# A minibinder against a TorD family chaperone

The surface covered by this binder was a mostly nonpolar stretch of helices, bordered by loops bearing charged side chains. It belonged to a molecular chaperone of the TorD family from Rhodocyclales, and the binder was a helical miniprotein of 72 residues.

Target sequence: MNARDDFADLPQDAAGRCGFYAALANAFTYEGAIDGPLKINGYAFNEAFDPSVNERACSLREGTYSGGDQSALFEELMRFYGFFGLGRKEQGEMPDHISIELEFMHFLNYQESLSGDDPAALASLALAQRDFIDRHLLRLVRGIQKGLHSDNPACTDLVSMTERFVSTELARLQAD

Starting binder sequence: IDPEILERMKQGYLMFLILAFRITKRNHNDGDLSDEEIDEKAEKRAREIHQKLVDSGELEDMLEGKKSRRKK

The predicted pose of the binder on its target:
Amino acid sequence: MNARDDFADLPQDAAGRCGFYAALANAFTYEGAIDGPLKINGYAFNEAFDPSVNERACSLREGTYSGGDQSALFEELMRFYGFFGLGRKEQGEMPDHISIELEFMHFLNYQESLSGDDPAALASLALAQRDFIDRHLLRLVRGIQKGLHSDNPACTDLVSMTERFVSTELARLQAD
Amino acid sequence: IDPEILERMKQGYLMFLILAFRITKRNHNDGDLSDEEIDEKAEKRAREIHQKLVDSGELEDMLEGKKSRRKK
């Protein structure tokens, strides 16, 4: 096998990244992924990611991996979301669930795609993306990766792909 | 959603599918396929599924539904 970088062909623009983040967010919801190789049936999803169903499952919530004050975590997340005009849905996932954090990245890339060549808007969006990944999303993904106990290849492939993508995104944003 | 941006989002989803198929086919390559054959088959399968999701409207519904859910 030759060394090959499967991640060499990632989206080069904000709208493309927007679609990519939407796909990841969708994949981390119970029976949420549409057709594709990372579609996880509900039983396998719960066995991998729902500690109330399987005590060895890893949580999809950042609070499990932050090691501290859940009120402080939620306040910080809601400050990120609120700065961009986003609120919490009453019937949605908690603010620290990976699908919500990925949806926030989807939203920031959507806003970037609308910003044209406005340097102040682009700089603000780049800082928000970088800071959010650095402080929250990457910790969450790596906590899930370390904690994952699943025989289902779709679960392990989804988590490793997400960690690699988010790591690559942080590197992109730090180089700016 | 701006139709031009939506079309580019759909292309981003295609890149997700290509990557996902590459990784899963490489991990499950019990046979004799070269890296080039894996990449070719992954892209072919990804484009087939992508076109199906575009034609059915499922991809657009997913992309626009997720955006609607987050705007509050």

The binder's first helix lay across the target's F20, A23, L24, L38 and M161, while its arginines paired with the target's D6, D9 and D13. Each round altered the best design so far, called the current lead, and was judged against it. Every structure described here, and every gain, loss or tie, was a computational estimate rather than a measurement.

## Round 1: R70→D

The substitution R70→D reversed a charge in the binder's C-terminal loop, where the arginine had rested against the target's E103. The variant was predicted to bind about as well as the starting design, which remained the lead. The aspartate only grazed the target's L86 and F107, and the tie suggested that neither charged side chain contributed much here.

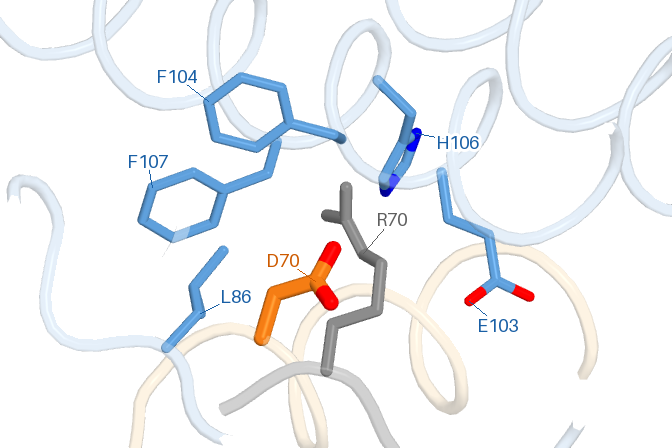
R70→D, with the old side chain in gray, the new one in orange, and the target's L86, E103, F104, H106 and F107 in blue. Each close-up shows one of several predicted models, with close polar atoms joined by dashes; some don't hold up in repeat predictions, and the text doesn't count them.

## Round 2: A20→F

In the binder's first helix, A20 had touched the target's P37, L38 and M161. Once A20→F was introduced, the modelled interaction strengthened, and the variant became the current lead.

The phenylalanine kept the target's L38 and M161 as neighbours and reached A154 and L158, probably filling nonpolar space that a methyl group had left open. The binder also shifted, bringing its Y13 and L17 onto the target's P37 and drawing its F21 off that proline.

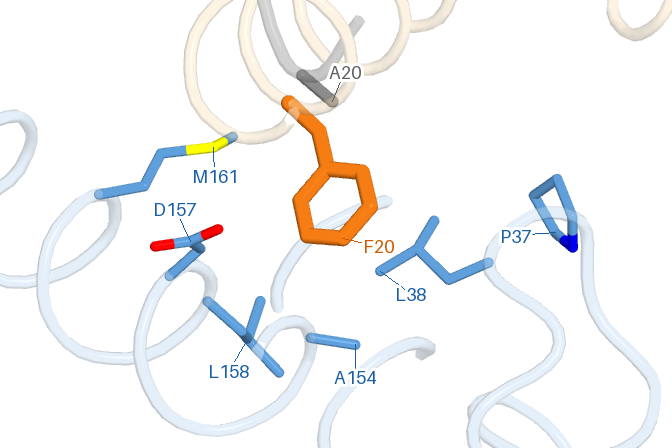
A20→F among the target's P37, L38, A154, D157, L158 and M161.

## Round 3: L63→F

L63, in the binder's third helix, had brushed the target's G19, A22 and H106. When the binder took on L63→F, its predicted engagement was preserved, and the lead stayed as it was. The ring settled more fully against the target's G19 and A22, but these small residues may have offered too little surface to reward it.

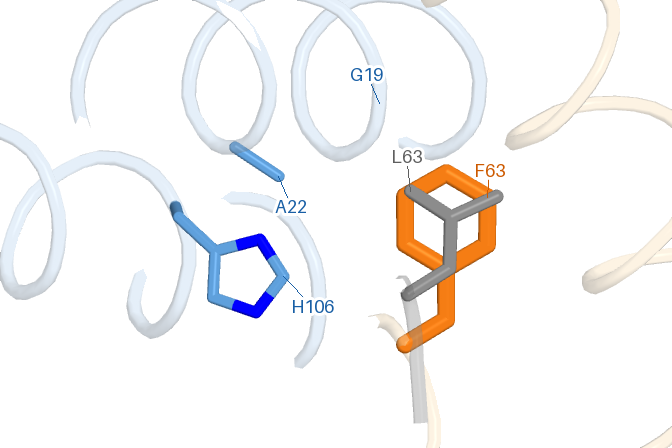
L63→F beside the target's G19, A22 and H106.

## Round 4: G12→M and H28→Y

G12→M and H28→Y were made together in the first helix. The glycine had lain just within reach of the target's G16, G19 and F20, while the histidine had touched the target's P153 and hydrogen-bonded to D157. In the predictions, the pair underperformed the current lead by a wide margin and was dropped.

The methionine pressed against the target's P11, G16 and F20, and the tyrosine kept P153 but lacked the hydrogen bond. The binder's M15 and L19 lost contact with the target's P11 and F20, respectively. Disturbed packing along the helix may have contributed, but the contacts did not explain so large a loss or assign it to either substitution.

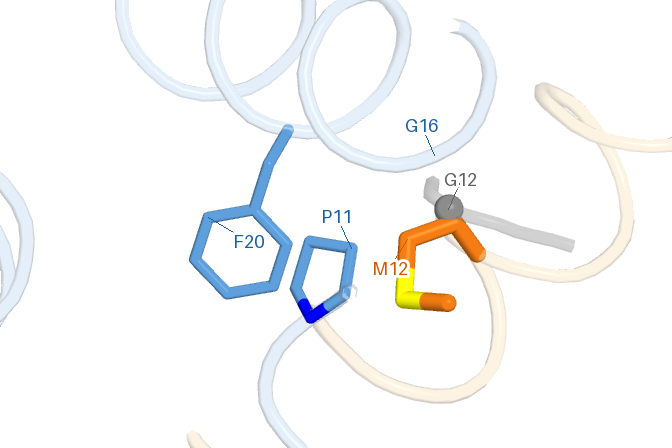
G12→M beside the target's P11, G16 and F20.

## Round 5: I1→V and E64→T

The binder's N-terminal I1 had leaned on the target's Y110, whereas its E64, in the third helix, had no stable partner on the target. With I1→V and E64→T, computed binding rose, and both were carried forward. The valine still met the target's Y110, and the threonine made no lasting contact. A shorter nonpolar side chain and the removal of a negative charge thus came with a gain that the contacts left unexplained.

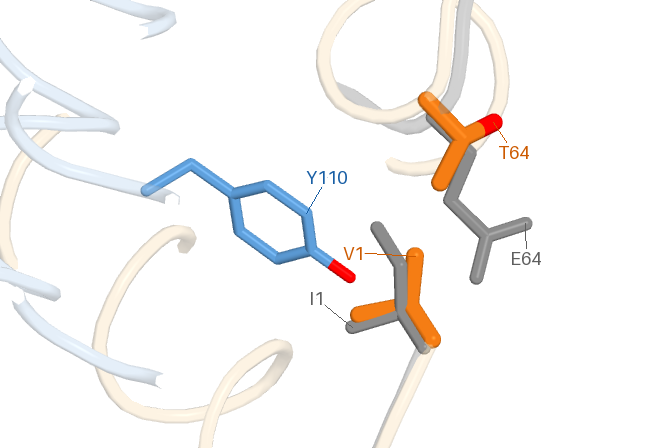
I1→V and E64→T, shown with the target's Y110.

## Round 6: R70→F

R70→F placed an aromatic ring in the C-terminal loop, where the arginine of the current lead had no persistent contact with the target. The variant was predicted to bind better and became the new lead.

The phenylalanine lodged among the target's Y81, L86, I100, E103 and F104. This largely nonpolar patch probably suited a ring better than arginine or aspartate, whose charges are costly to withdraw from water. Elsewhere, the binder's M9 replaced its I5 against the target's Y110, and its T24 lost a hydrogen bond to the target's D157.

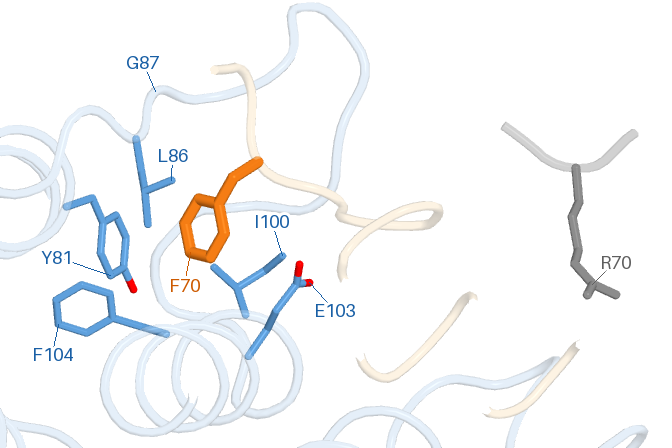
R70→F among the target's Y81, L86, G87, I100, E103 and F104, with the old binder laid onto the new pose.

## Round 7: M15→E

The binder's M15, in the first helix, had lain along the target's loop residues D9, L10 and P11. After M15→E was introduced, the modelled interaction persisted at about the same strength, and the lead kept methionine. The glutamate only skimmed the target's P11 and F20. New packing of the binder's R8 against the target's D13 and A15 may have offset what was lost.

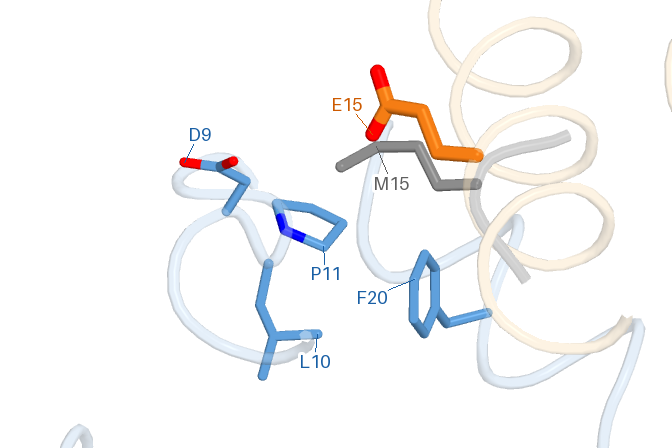
M15→E near the target's D9, L10, P11 and F20.

## Round 8: Y13→Q

Y13, also in the binder's first helix, had covered the target's G19, A22 and A23. With Y13→Q in place, engagement was expected to be preserved, and the substitution was not retained. The glutamine made only glancing contact with the target's G19, F20, A23 and P37. Either the ring had added little, or new hydrogen bonds from the binder's T24 and H28 to the target's D157 compensated.

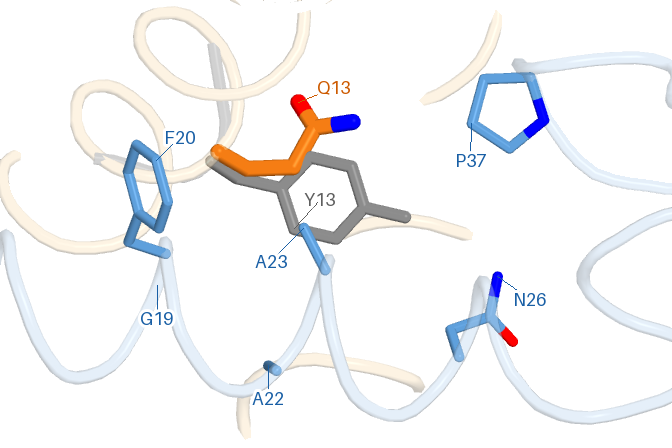
Y13→Q near the target's G19, F20, A22, A23, N26 and P37.

## Round 9: T64→E

T64→E restored the original glutamate in the third helix, where the threonine now lightly touched the target's Y110. The variant roughly matched the current lead in predicted binding, so threonine stayed. The glutamate touched the same tyrosine just as lightly. This pointed to I1→V as the likelier source of the gain in round 5, although the binder had since acquired F70.

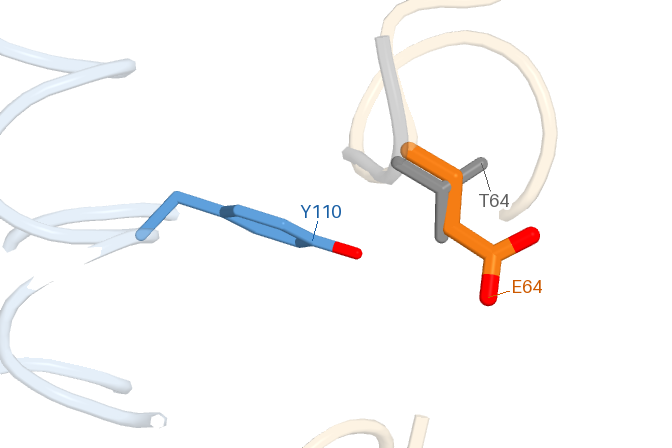
T64→E near the target's Y110.

## Round 10: R22→H

R22→H was tried in the first helix, where the arginine had made only marginal contact with the target's D6. Binding held steady in the model, and the lead was unchanged. The histidine formed a hydrogen bond to that aspartate. Such bonds compete with water, which may explain why this one brought no clear benefit.

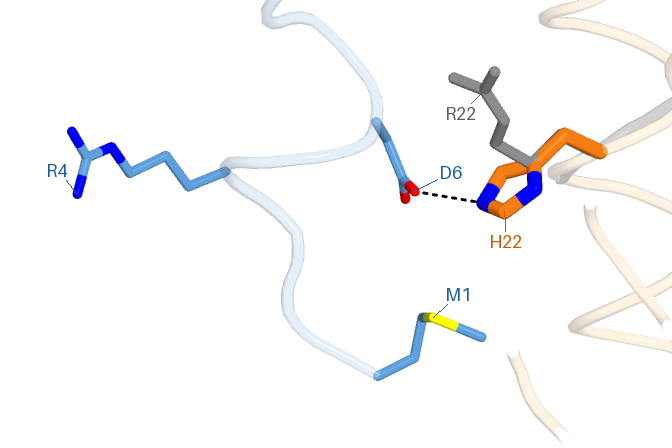
R22→H near the target's M1, R4 and D6.

## Round 11: F20→V and R26→K

F20→V and R26→K both altered the first helix. The binder's F20 had sat among the target's L38, A154, L158 and M161, and its R26 had formed a salt bridge with the target's D6, close to the like charge of the target's R4. The double variant was predicted to bind worse and was set aside.

The lysine kept the salt bridge. The valine touched the target's P37, L38 and M161, as alanine once had, but fell short of A154 and L158, and the binder's F16 lost the target's L38 and L158. Given round 2, removal of the ring was the likelier cause, though the substitutions were not tested separately.

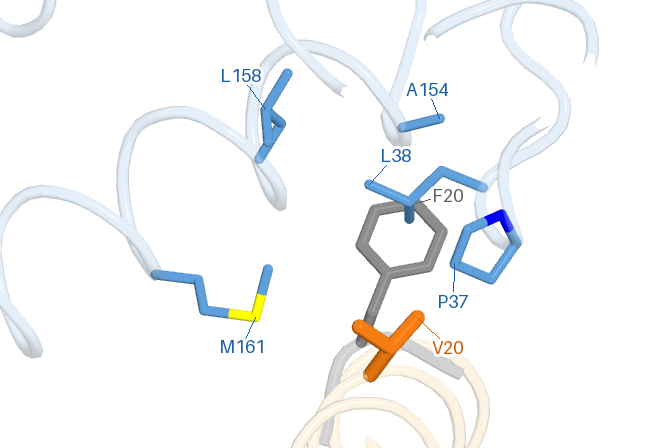
F20→V among the target's P37, L38, A154, L158 and M161.

## Round 12: G12→F

The binder's G12, in the first helix, had made faint contact with the target's G16, G19 and F20. Once G12→F was introduced, the computed interaction was about as strong as before, and the lead kept glycine.

The ring lay against the target's P11, G16 and F20, while the binder's M15 lost the target's L10 and P11, apparently an even trade. Bulk alone at position 12 was therefore unlikely to explain round 4.

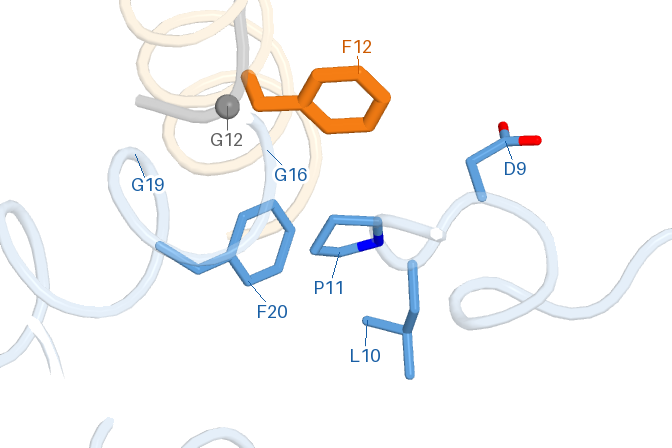
G12→F near the target's D9, L10, P11, G16, G19 and F20.

## Round 13: N27→R

N27, late in the binder's first helix, had hydrogen-bonded to the target's D157. When the binder took on N27→R, its predicted engagement was maintained, and the lead stood. The arginine rested against that aspartate and formed a salt bridge with it. The cost of desolvating and ordering a long, charged side chain may have cancelled the attraction.

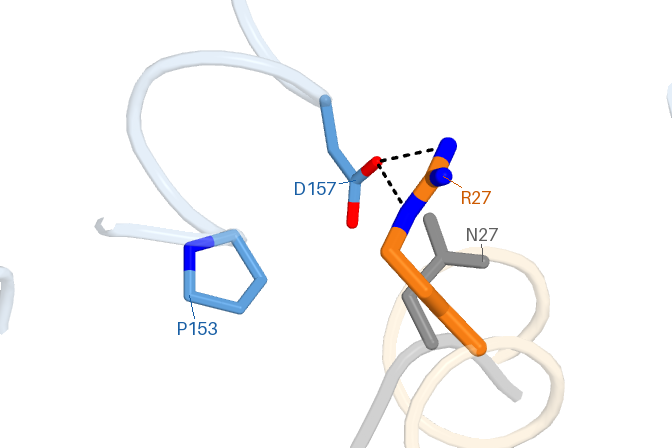
N27→R beside the target's P153 and D157.

## Round 14: F21→D

F21→D exchanged a ring for a short acid in the first helix, where the phenylalanine had touched the target's L38. The variant ranked about level with the current lead in the predictions and was not adopted. The aspartate found no regular partner on the target. The ring at position 21 therefore seemed dispensable, despite lying next to the binder's F20.

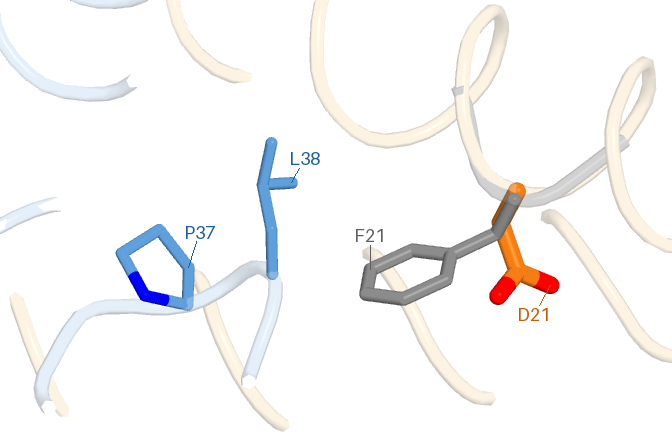
F21→D near the target's P37 and L38.

## Round 15: H28→I and L53→Y

The binder's H28, in the first helix, had rested on the target's P153, and its L53, in the second, on the target's P37. When H28→I and L53→Y were tried together, modelled binding held steady, and neither was kept. Each new side chain met the same proline as its predecessor. These contacts appeared to accept different shapes, although opposing effects could not be excluded.

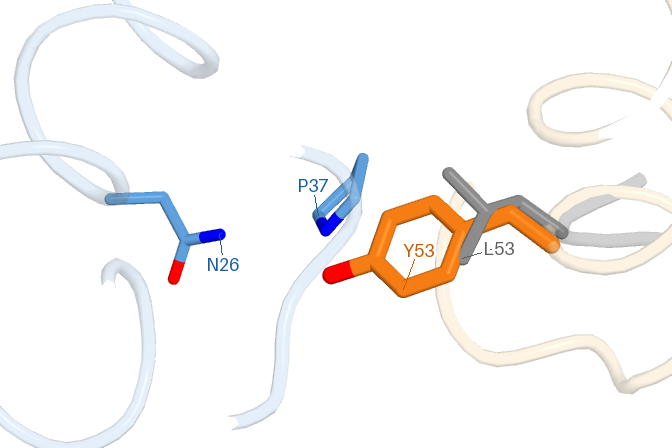
L53→Y near the target's N26 and P37.

## Round 16: M62→Y

M62→Y altered the third helix, where the methionine had grazed the target's N26 and H106. The variant was predicted to bind about as well as the current lead, which stayed in place. The tyrosine made fuller contact with the target's N26, but laying a ring against a polar amide probably buried little nonpolar surface.

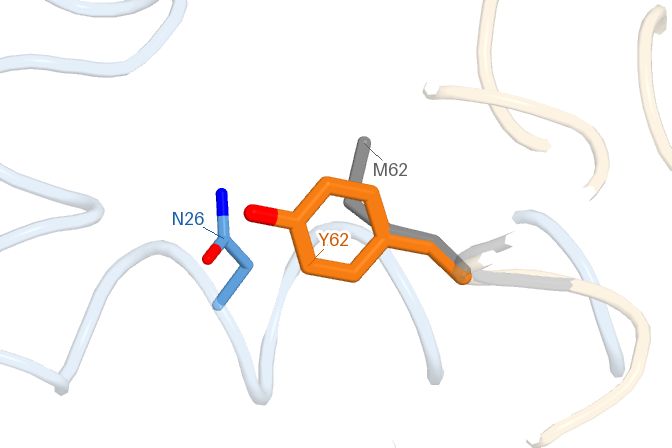
M62→Y beside the target's N26.

## Round 17: N27→H

N27→H replaced the first-helix asparagine that had hydrogen-bonded to the target's D157. Once it was introduced, the predicted interaction persisted largely unaltered, and the lead kept asparagine. The histidine preserved the hydrogen bond and added packing against the target's P153 and D157. Asparagine, arginine and histidine thus seemed comparable partners for this aspartate.

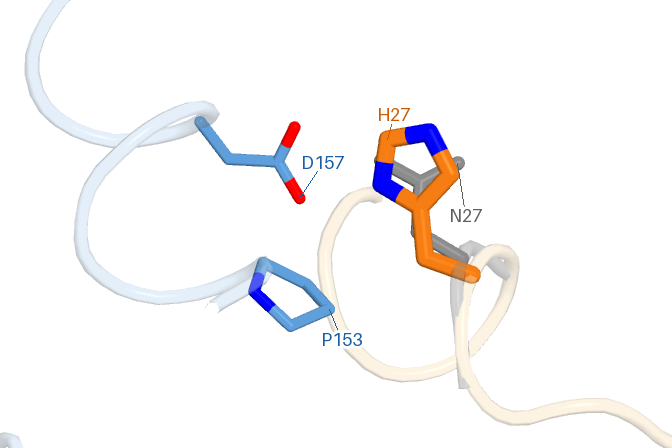
N27→H beside the target's P153 and D157.

## The final design: I1→V, A20→F, E64→T and R70→F

The best design overall was the lead established in round 6. It ranked far above the starting binder in the predictions, and its interface was modelled with confidence.

Final binder sequence: VDPEILERMKQGYLMFLILFFRITKRNHNDGDLSDEEIDEKAEKRAREIHQKLVDSGELEDMLTGKKSRFKK

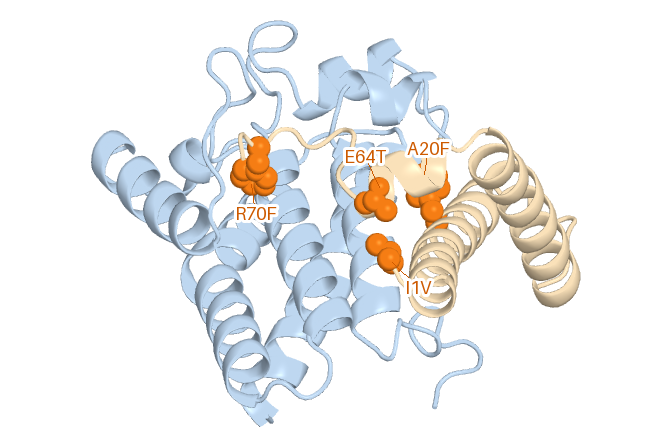
The whole final complex, with the target in pale blue, the binder in pale orange, and side chains that differ from the start as orange spheres.

## What this target wants from a binder

The predictions favored large nonpolar side chains at two binder positions: phenylalanine at 20, against the target's L38, A154, L158 and M161, and phenylalanine at 70, against its Y81, L86, I100 and F104. Valine at position 1, beside the target's Y110, was favored on less direct evidence. The binder's F16, L19 and I23 formed a nonpolar strip over the target's F7, F20 and M161, while its R8, R26 and D39 made salt bridges with the target's D13, D6 and R4, respectively. None of these strip or salt-bridge residues was varied alone, so their importance was inferred from structure.

Binder position 27 accepted several hydrogen-bond donors, and the single substitutions at 12, 13, 15, 21, 22, 62, 63 and 64 made little predicted difference. The predictions argued against small side chains at 20, charged ones at 70 and, strongly, the combination of G12→M with H28→Y. Added contact alone was often not enough, and the best-explained gains came where a ring reached a cluster of the target's nonpolar side chains.